Substitution series of a minibinder against an ArnR1-like winged helix-turn-helix protein

The target was an ArnR1-like winged helix-turn-helix domain-containing protein.

Target sequence: MGKTLEPVAIFALRKSRIRREVLGYLISIYPSKSYASEIARKTRLRATDVCGALNGLSDRFKKETSLVDLNLVEKTEKDNYIFYRATELGARTWNTIRE

Starting binder sequence: NIHISPDSEEEALFVIREAKKVKALFEKEAREKIEEIKTSENREKVIAEYRELLHLFKKLMNNAMRDLRWYEESLLQ

Folding the sequences together gives this model.
Amino acid sequence: MGKTLEPVAIFALRKSRIRREVLGYLISIYPSKSYASEIARKTRLRATDVCGALNGLSDRFKKETSLVDLNLVEKTEKDNYIFYRATELGARTWNTIRE
Amino acid sequence: NIHISPDSEEEALFVIREAKKVKALFEKEAREKIEEIKTSENREKVIAEYRELLHLFKKLMNNAMRDLRWYEESLLQ
Repeated sequence: MGKTLEPVAIFALRKSRIRREVLGYLISIYPSKSYASEIARKTRLRATDVCGALNGLSDRFKKETSLVDLNLVEKTEKDNYIFYRATELGARTWNTIRE
Repeated sequence: NIHISPDSEEEALFVIREAKKVKALFEKEAREKIEEIKTSENREKVIAEYRELLHLFKKLMNNAMRDLRWYEESLLQ
């Protein structure tokens, strides 16, 4: 819950290029929100990988290390849509792994 | 804050192709969850997980369909 960097979040980002690319994109457009289809288009990633990294959907992406569950990305639902935006913790964690 | 719609046929086709793959993945996950319901000792929990899966799928597909609708409208102008 706190704002300190979590070892598991650092590890999850270091292990997955997909998680890093999705988070990096969301940081680049902050404070704007995006959604899986647009993220996939802009990063040129497979949409299934984007969904997996964000939510923990596929065999390759466990829910417990998803960007949303790690609080690196926040999820917002509006009407019938779902949007994502990087968090402050996400930006700090991302900067840490690049050092 | 705002979604950036596809602005070419190539981008629209990408959205379509990727939406098909997402659908296939969700169908696989849904089938696995349905089988889990049949054998689980805590069926209420697994049913709740299944409902969350469907909820996520519906919202993700709605975002993709909005992309395609916006692109279609841009062609009519």

All structures and binding effects described here were predicted by computation, not measured in a laboratory.

Mutant 1. Judged against the starting design, E29V+N63Y conferred greatly diminished predicted binding. Binder Asn63 had rested against target Tyr35 and Tyr81 and hydrogen-bonded to the Ile82 backbone, whereas binder Glu29 had only grazed the target. The mutant could not be placed reliably and was dropped. A bulky tyrosine may not have fitted the asparagine's site, but the two substitutions were not separated.

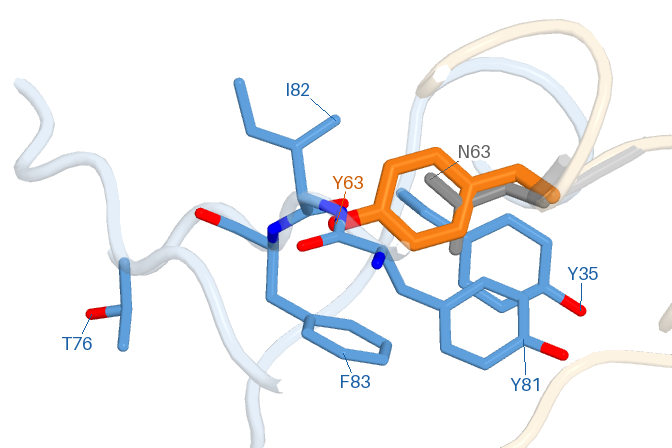
N63Y laid onto the earlier design's pose near target Tyr35, Tyr81 and Ile82, with the old side chain gray, the new one orange and target residues blue. Here and below, any dashes link polar atoms that lie close in one sampled model; the text goes by what most predictions agree on, which may be fewer bonds.

Mutant 2. For N1Q+E29R, predicted binding held about level. Binder residue 1 remained peripheral. Binder Arg29 gained a hydrogen bond to the target Leu57 backbone, packing against Leu57 and Ser58, and a salt bridge with Asp59. These contacts did not explain the lack of improvement, and the starting design remained the best so far.

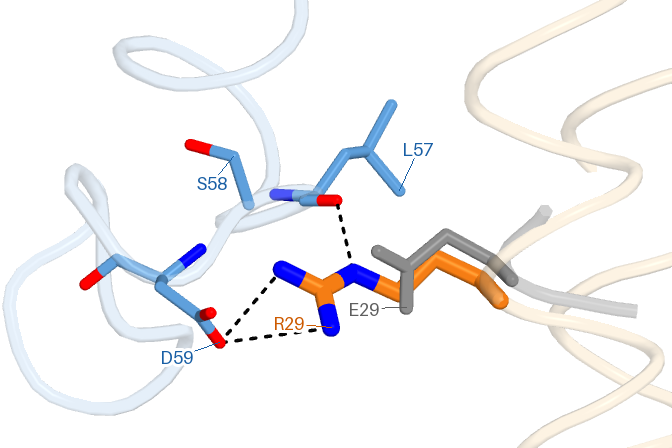
E29R beside target Leu57, Ser58 and Asp59.

Mutant 3. Once K59L was made, the modelled interaction was greatly strengthened. Binder Lys59 had formed a salt bridge with target Glu77 and a hydrogen bond to the Asp79 backbone. Leucine gave up both, lying against Glu77 while still contacting Asn80, Tyr81 and Ile82. This patch apparently rewarded nonpolar packing over charge pairing, perhaps because lysine is costly to strip of water. K59L was carried forward.

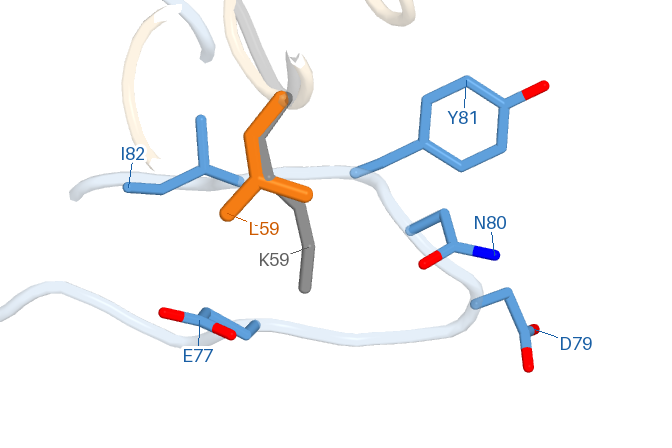
K59L among target Glu77, Asp79, Asn80, Tyr81 and Ile82.

Mutant 4. Checked in silico, L56R+K58Q looked like a downgrade and was not kept. Binder Leu56 had packed against target Asn55 and Leu57; arginine instead hydrogen-bonded to the backbone of target Cys51 and Gly56. Binder residue 58 lost only a marginal contact with target Asn80, so the exchange of packing for polar bonds at position 56 was the likelier cause.

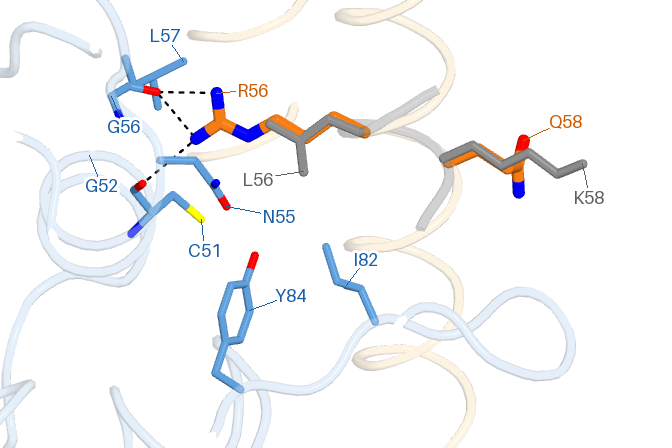
L56R+K58Q with target Cys51, Asn55, Gly56 and Leu57.

Mutant 5. Weaker binding was computed for F14S+F26I, which was set aside. Binder Phe14 had covered target Ala40 and Arg41, but serine made no lasting contact, and binder Val15 also lost its hold on that arginine. Binder Ile26 still reached target Leu57, as phenylalanine had. This pattern suggested that position 14 needed nonpolar bulk.

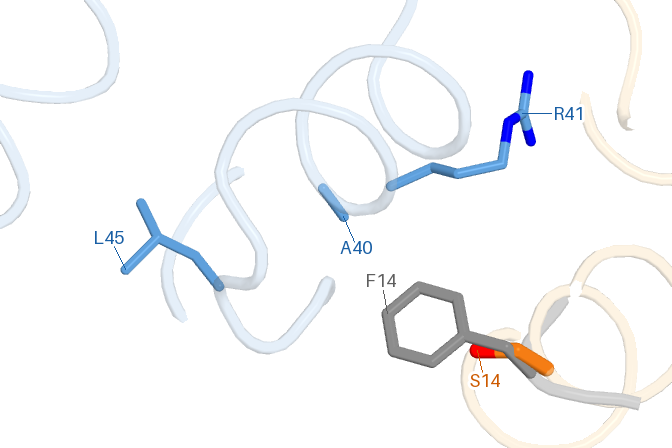
F14S near target Ala40, Arg41 and Leu45.

Mutant 6. E29R alone was expected to leave the complex essentially unchanged. In the best design so far, binder Glu29 hydrogen-bonded to the target Ser58 backbone; arginine instead packed against target Leu57 and bonded to its backbone. The position seemed to accept either charge, and glutamate was retained.

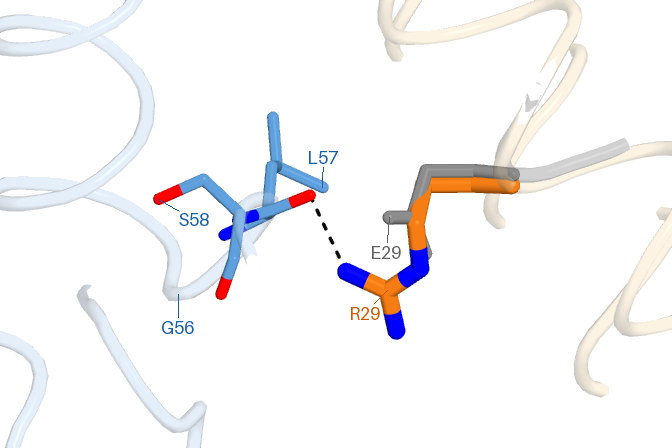
E29R alongside target Gly56, Leu57 and Ser58.

Mutant 7. Judged against the best design so far, E18Q conferred no appreciable change in predicted binding. Like glutamate, binder Gln18 contacted target Ala47 and hydrogen-bonded to its backbone. The negative charge therefore appeared dispensable when shape and hydrogen bonding were preserved. The substitution was not adopted.

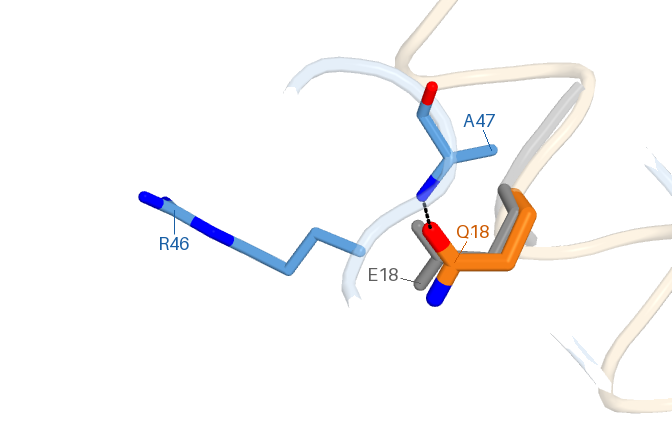
E18Q next to target Arg46 and Ala47.

Mutant 8. In the case of I4D+E18V+R66L, predicted binding worsened sharply. Binder Asp4 kept its backbone hydrogen bonds and added a salt bridge with target Lys42, and binder Leu66 still contacted target Tyr81. Binder Val18, however, could not hydrogen-bond to target Ala47, and binder Val22 and Leu60 lost packing against the same target helix. Position 18 was thus a plausible, unproven source of the loss. The mutant was discarded.

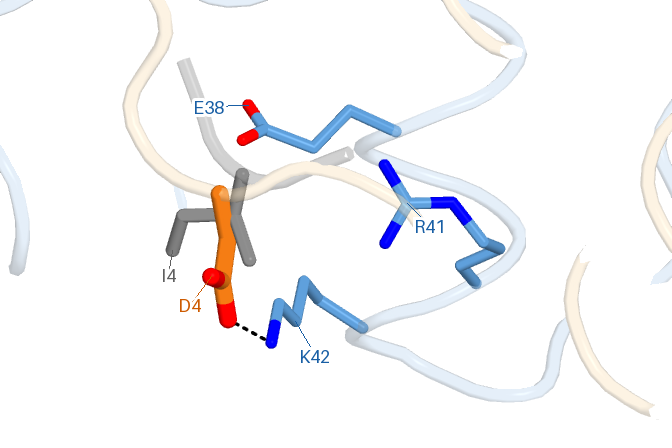
I4D with target Glu38, Arg41 and Lys42.

Mutant 9. Once S5T+L60D+R69M was introduced, the modelled interaction was severely undermined. Binder Leu60 had sat against target Cys51, whereas aspartate hydrogen-bonded to target Ala36 and Ser37, and binder Asp67 lost its bond to that serine. Binder Met69 lacked the arginine's hydrogen bond to target Tyr81, while binder residue 5 stayed marginal. Either L60D or R69M could have been costly, and none of the three was kept.

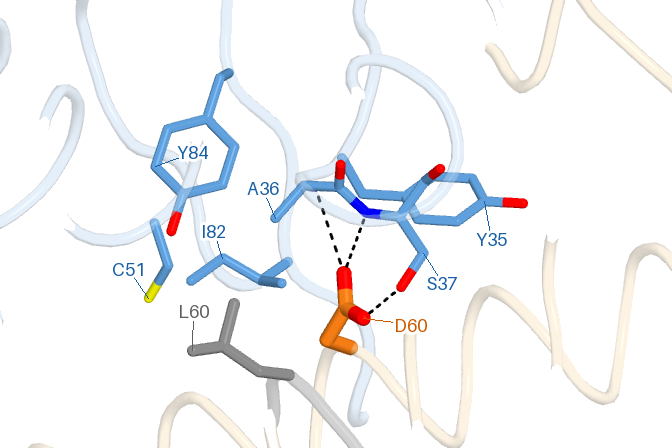
L60D among target Ala36, Ser37, Cys51 and Ile82.

Mutant 10. Assessed in silico, F14V+E18L appeared to be a large downgrade and was dropped. Binder Val14 retained contact with target Ala40 and Arg41. Binder Leu18 touched target Ala36, Ser37 and Ala47 but forfeited the backbone hydrogen bond, and binder Val22 again lost target Ala47 and Thr48. The resemblance to mutant 8 suggested that packing could not replace a polar tip at position 18.

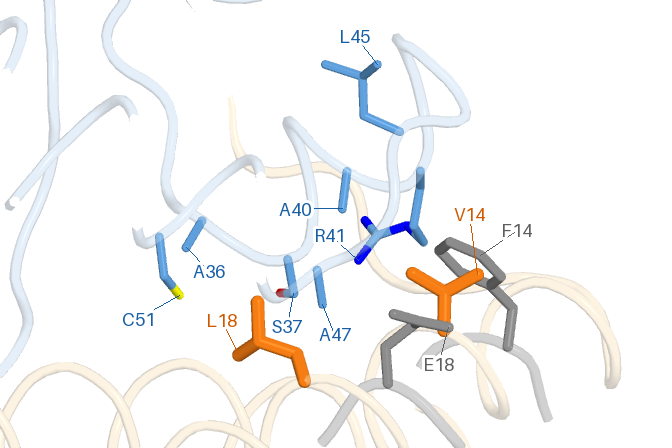
F14V+E18L facing target Ala36, Ser37, Ala40, Arg41 and Ala47.

Mutant 11. Computation gave far weaker binding for I2T+L56F+N63H. Beforehand, binder Ile2 had contacted target Ser32, binder Leu56 had met target Asn55 and Leu57, and binder Asn63 had bonded to the target Ile82 backbone. No trustworthy binding geometry emerged, so new contacts could not be assigned. Replacement of Asn63, shared with mutant 1, was one possible cause. The best design so far was unchanged.

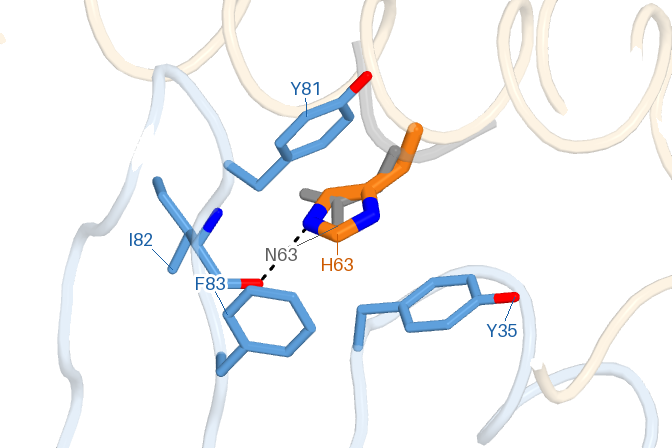
N63H near target Tyr35, Tyr81, Ile82 and Phe83.

Mutant 12. N63L+R66Y was expected to weaken the complex greatly and was not retained. Binder Asn63 and Arg66 had both leaned on target Tyr81, and the mutant's placement was uncertain. Leucine resembles asparagine in size, but its side chain cannot hydrogen-bond. With the tyrosine and histidine mutants, this implied a need for a compact amide at position 63, although it was never varied alone.

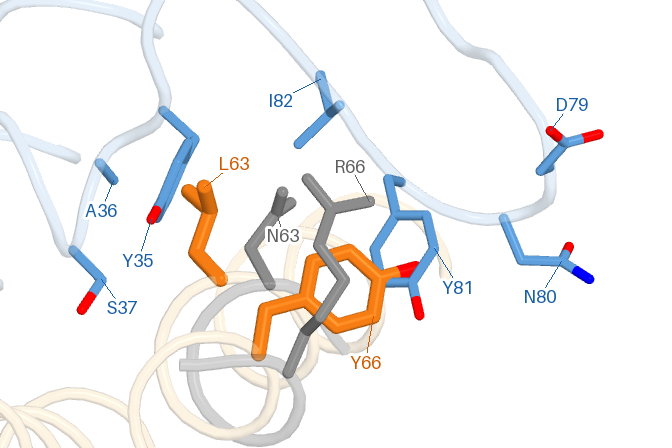
N63L+R66Y laid onto the earlier design's pose, with target Tyr35, Asn80, Tyr81 and Ile82.

Mutant 13. Relative to the best design so far, L60D conferred much diminished predicted binding and was rejected. Binder Asp60 again exchanged target Cys51 for hydrogen bonds to Ala36 and Ser37, while binder Asp67 lost its bond to target Ser37 and its salt bridge with Arg41. L60D thus sufficed for a large loss like that of mutant 9, probably by burying a charge and disturbing the neighbouring polar network.

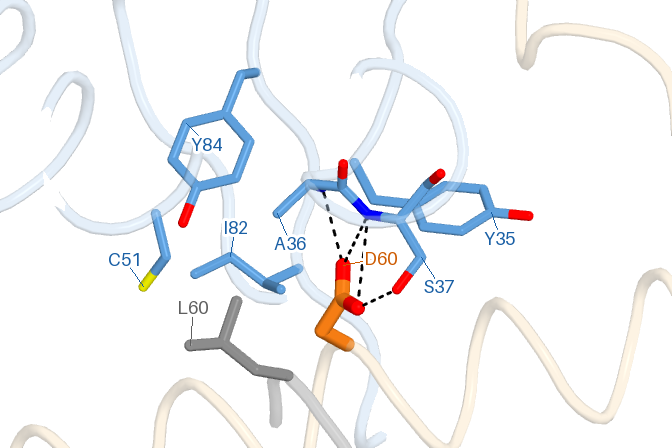
L60D with target Tyr35, Ala36, Ser37 and Cys51.

Mutant 14. With E18M+E29G, predicted binding worsened greatly. The binder glutamates at 18 and 29 had hydrogen-bonded to the backbones of target Ala47 and Ser58, respectively, and the mutant yielded no dependable arrangement. Another nonpolar residue at position 18 fitted the earlier pattern, but glycine may also have destabilized the binder helix. Neither substitution was kept.

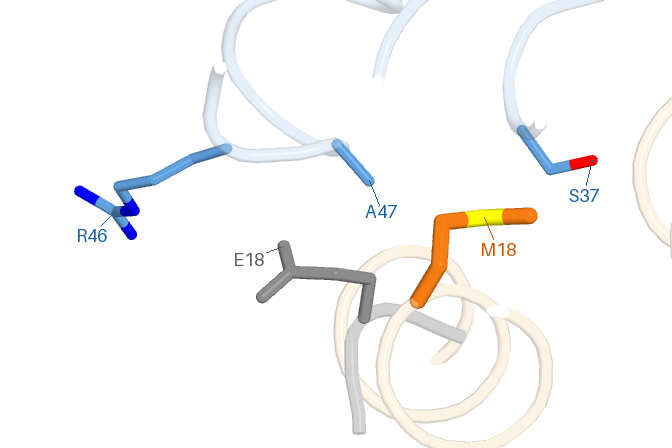
E18M beside target Ser37, Arg46 and Ala47.

Mutant 15. Once I4L+R66M+W70L was made, the predicted interaction was strengthened. Binder Arg66 had packed only against target Tyr81, whereas methionine also reached Tyr35 and Phe83. Binder Leu4 kept its contacts except a backbone bond to target Glu38, binder residue 70 stayed marginal, and binder Glu11 gained a salt bridge with target Arg41. A flexible, nonpolar methionine among aromatic rings was a plausible explanation, though not an isolated one. All three substitutions were carried forward.

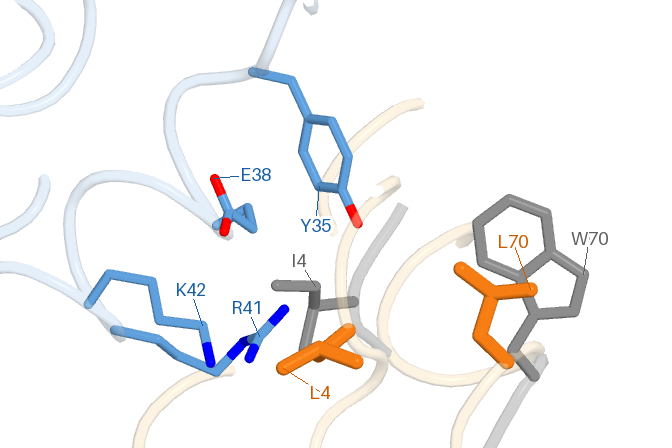
I4L and W70L with target Tyr35, Glu38, Arg41 and Lys42.

Mutant 16. Examined in silico, D7V+V22L looked like an upgrade. Binder Asp7 had made no persistent contact, but valine lay against target Arg41. At binder position 22, the longer leucine shifted from target Ala47 and Thr48 to Thr48 and Cys51. The binder's N-terminal loop also gained hydrogen bonds to target Lys33 and Glu38 while shedding some contacts with Arg41. Either substitution may have contributed, and both were carried forward.

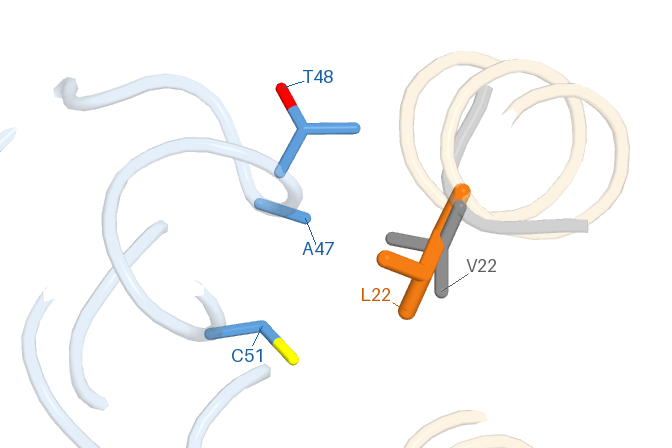
V22L against target Ala47, Thr48 and Cys51.

Mutant 17. Much weaker binding was computed for I2Y+L59I, which was discarded. Binder Tyr2 kept target Lys33 and Phe83 but lost Tyr35. Binder Ile59 no longer reached target Glu77, and binder Asn63 lost its packing with target Tyr81. Isoleucine's branching near the backbone may have fitted less well than leucine, although the bulkier residue 2 could equally have mattered.

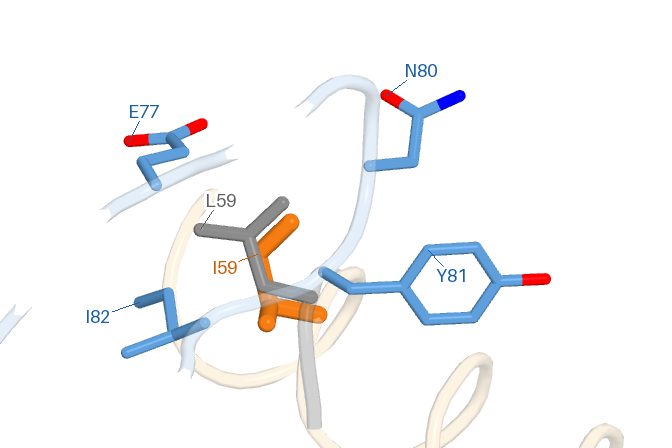
L59I among target Glu77, Asn80, Tyr81 and Ile82.

The best design overall was mutant 16, which carried I4L+D7V+V22L+K59L+R66M+W70L. It had a confidently modelled interface and was predicted to bind far better than the starting design.

Final binder sequence: NIHLSPVSEEEALFVIREAKKLKALFEKEAREKIEEIKTSENREKVIAEYRELLHLFKLLMNNAMMDLRLYEESLLQ

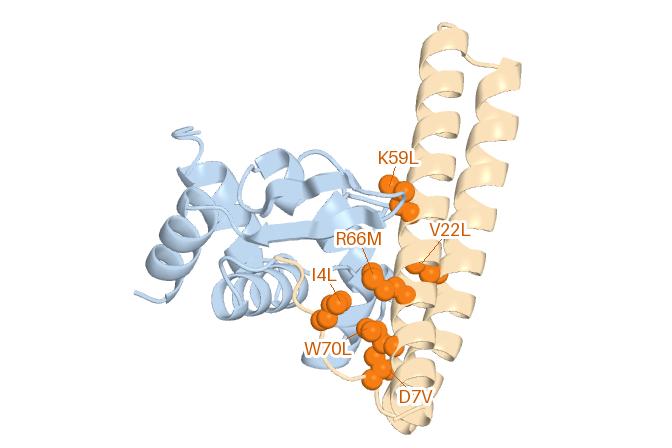
The whole final complex, with the target pale blue, the binder pale orange and side chains that differ from the start as orange spheres.

The predictions favored a binder that combined nonpolar packing with well-placed polar anchors. The clearest preferences, each tested alone, were for leucine over lysine at binder position 59, against target Glu77, Tyr81 and Ile82, and for leucine over aspartate at binder position 60, against target Cys51. Combined substitutions suggested nonpolar bulk at binder position 14 and valine at 7 to cover target Arg41, leucines at binder positions 22 and 56 along the target helix bearing Cys51 and Asn55, and binder Met66 among the target's aromatic rings.

The apparent anchors were binder Glu18 or Gln18, bonded to the target Ala47 backbone, and binder Asn63, bonded to the target Ile82 backbone. Binder Asp67, never varied, linked target Tyr35, Ser37 and Arg41, while binder position 29 tolerated either charge. The predictions disfavored mutants that replaced Asn63, made position 18 nonpolar, put serine at 14 or placed charges at 56, 59 or 60, even where new hydrogen bonds or salt bridges formed.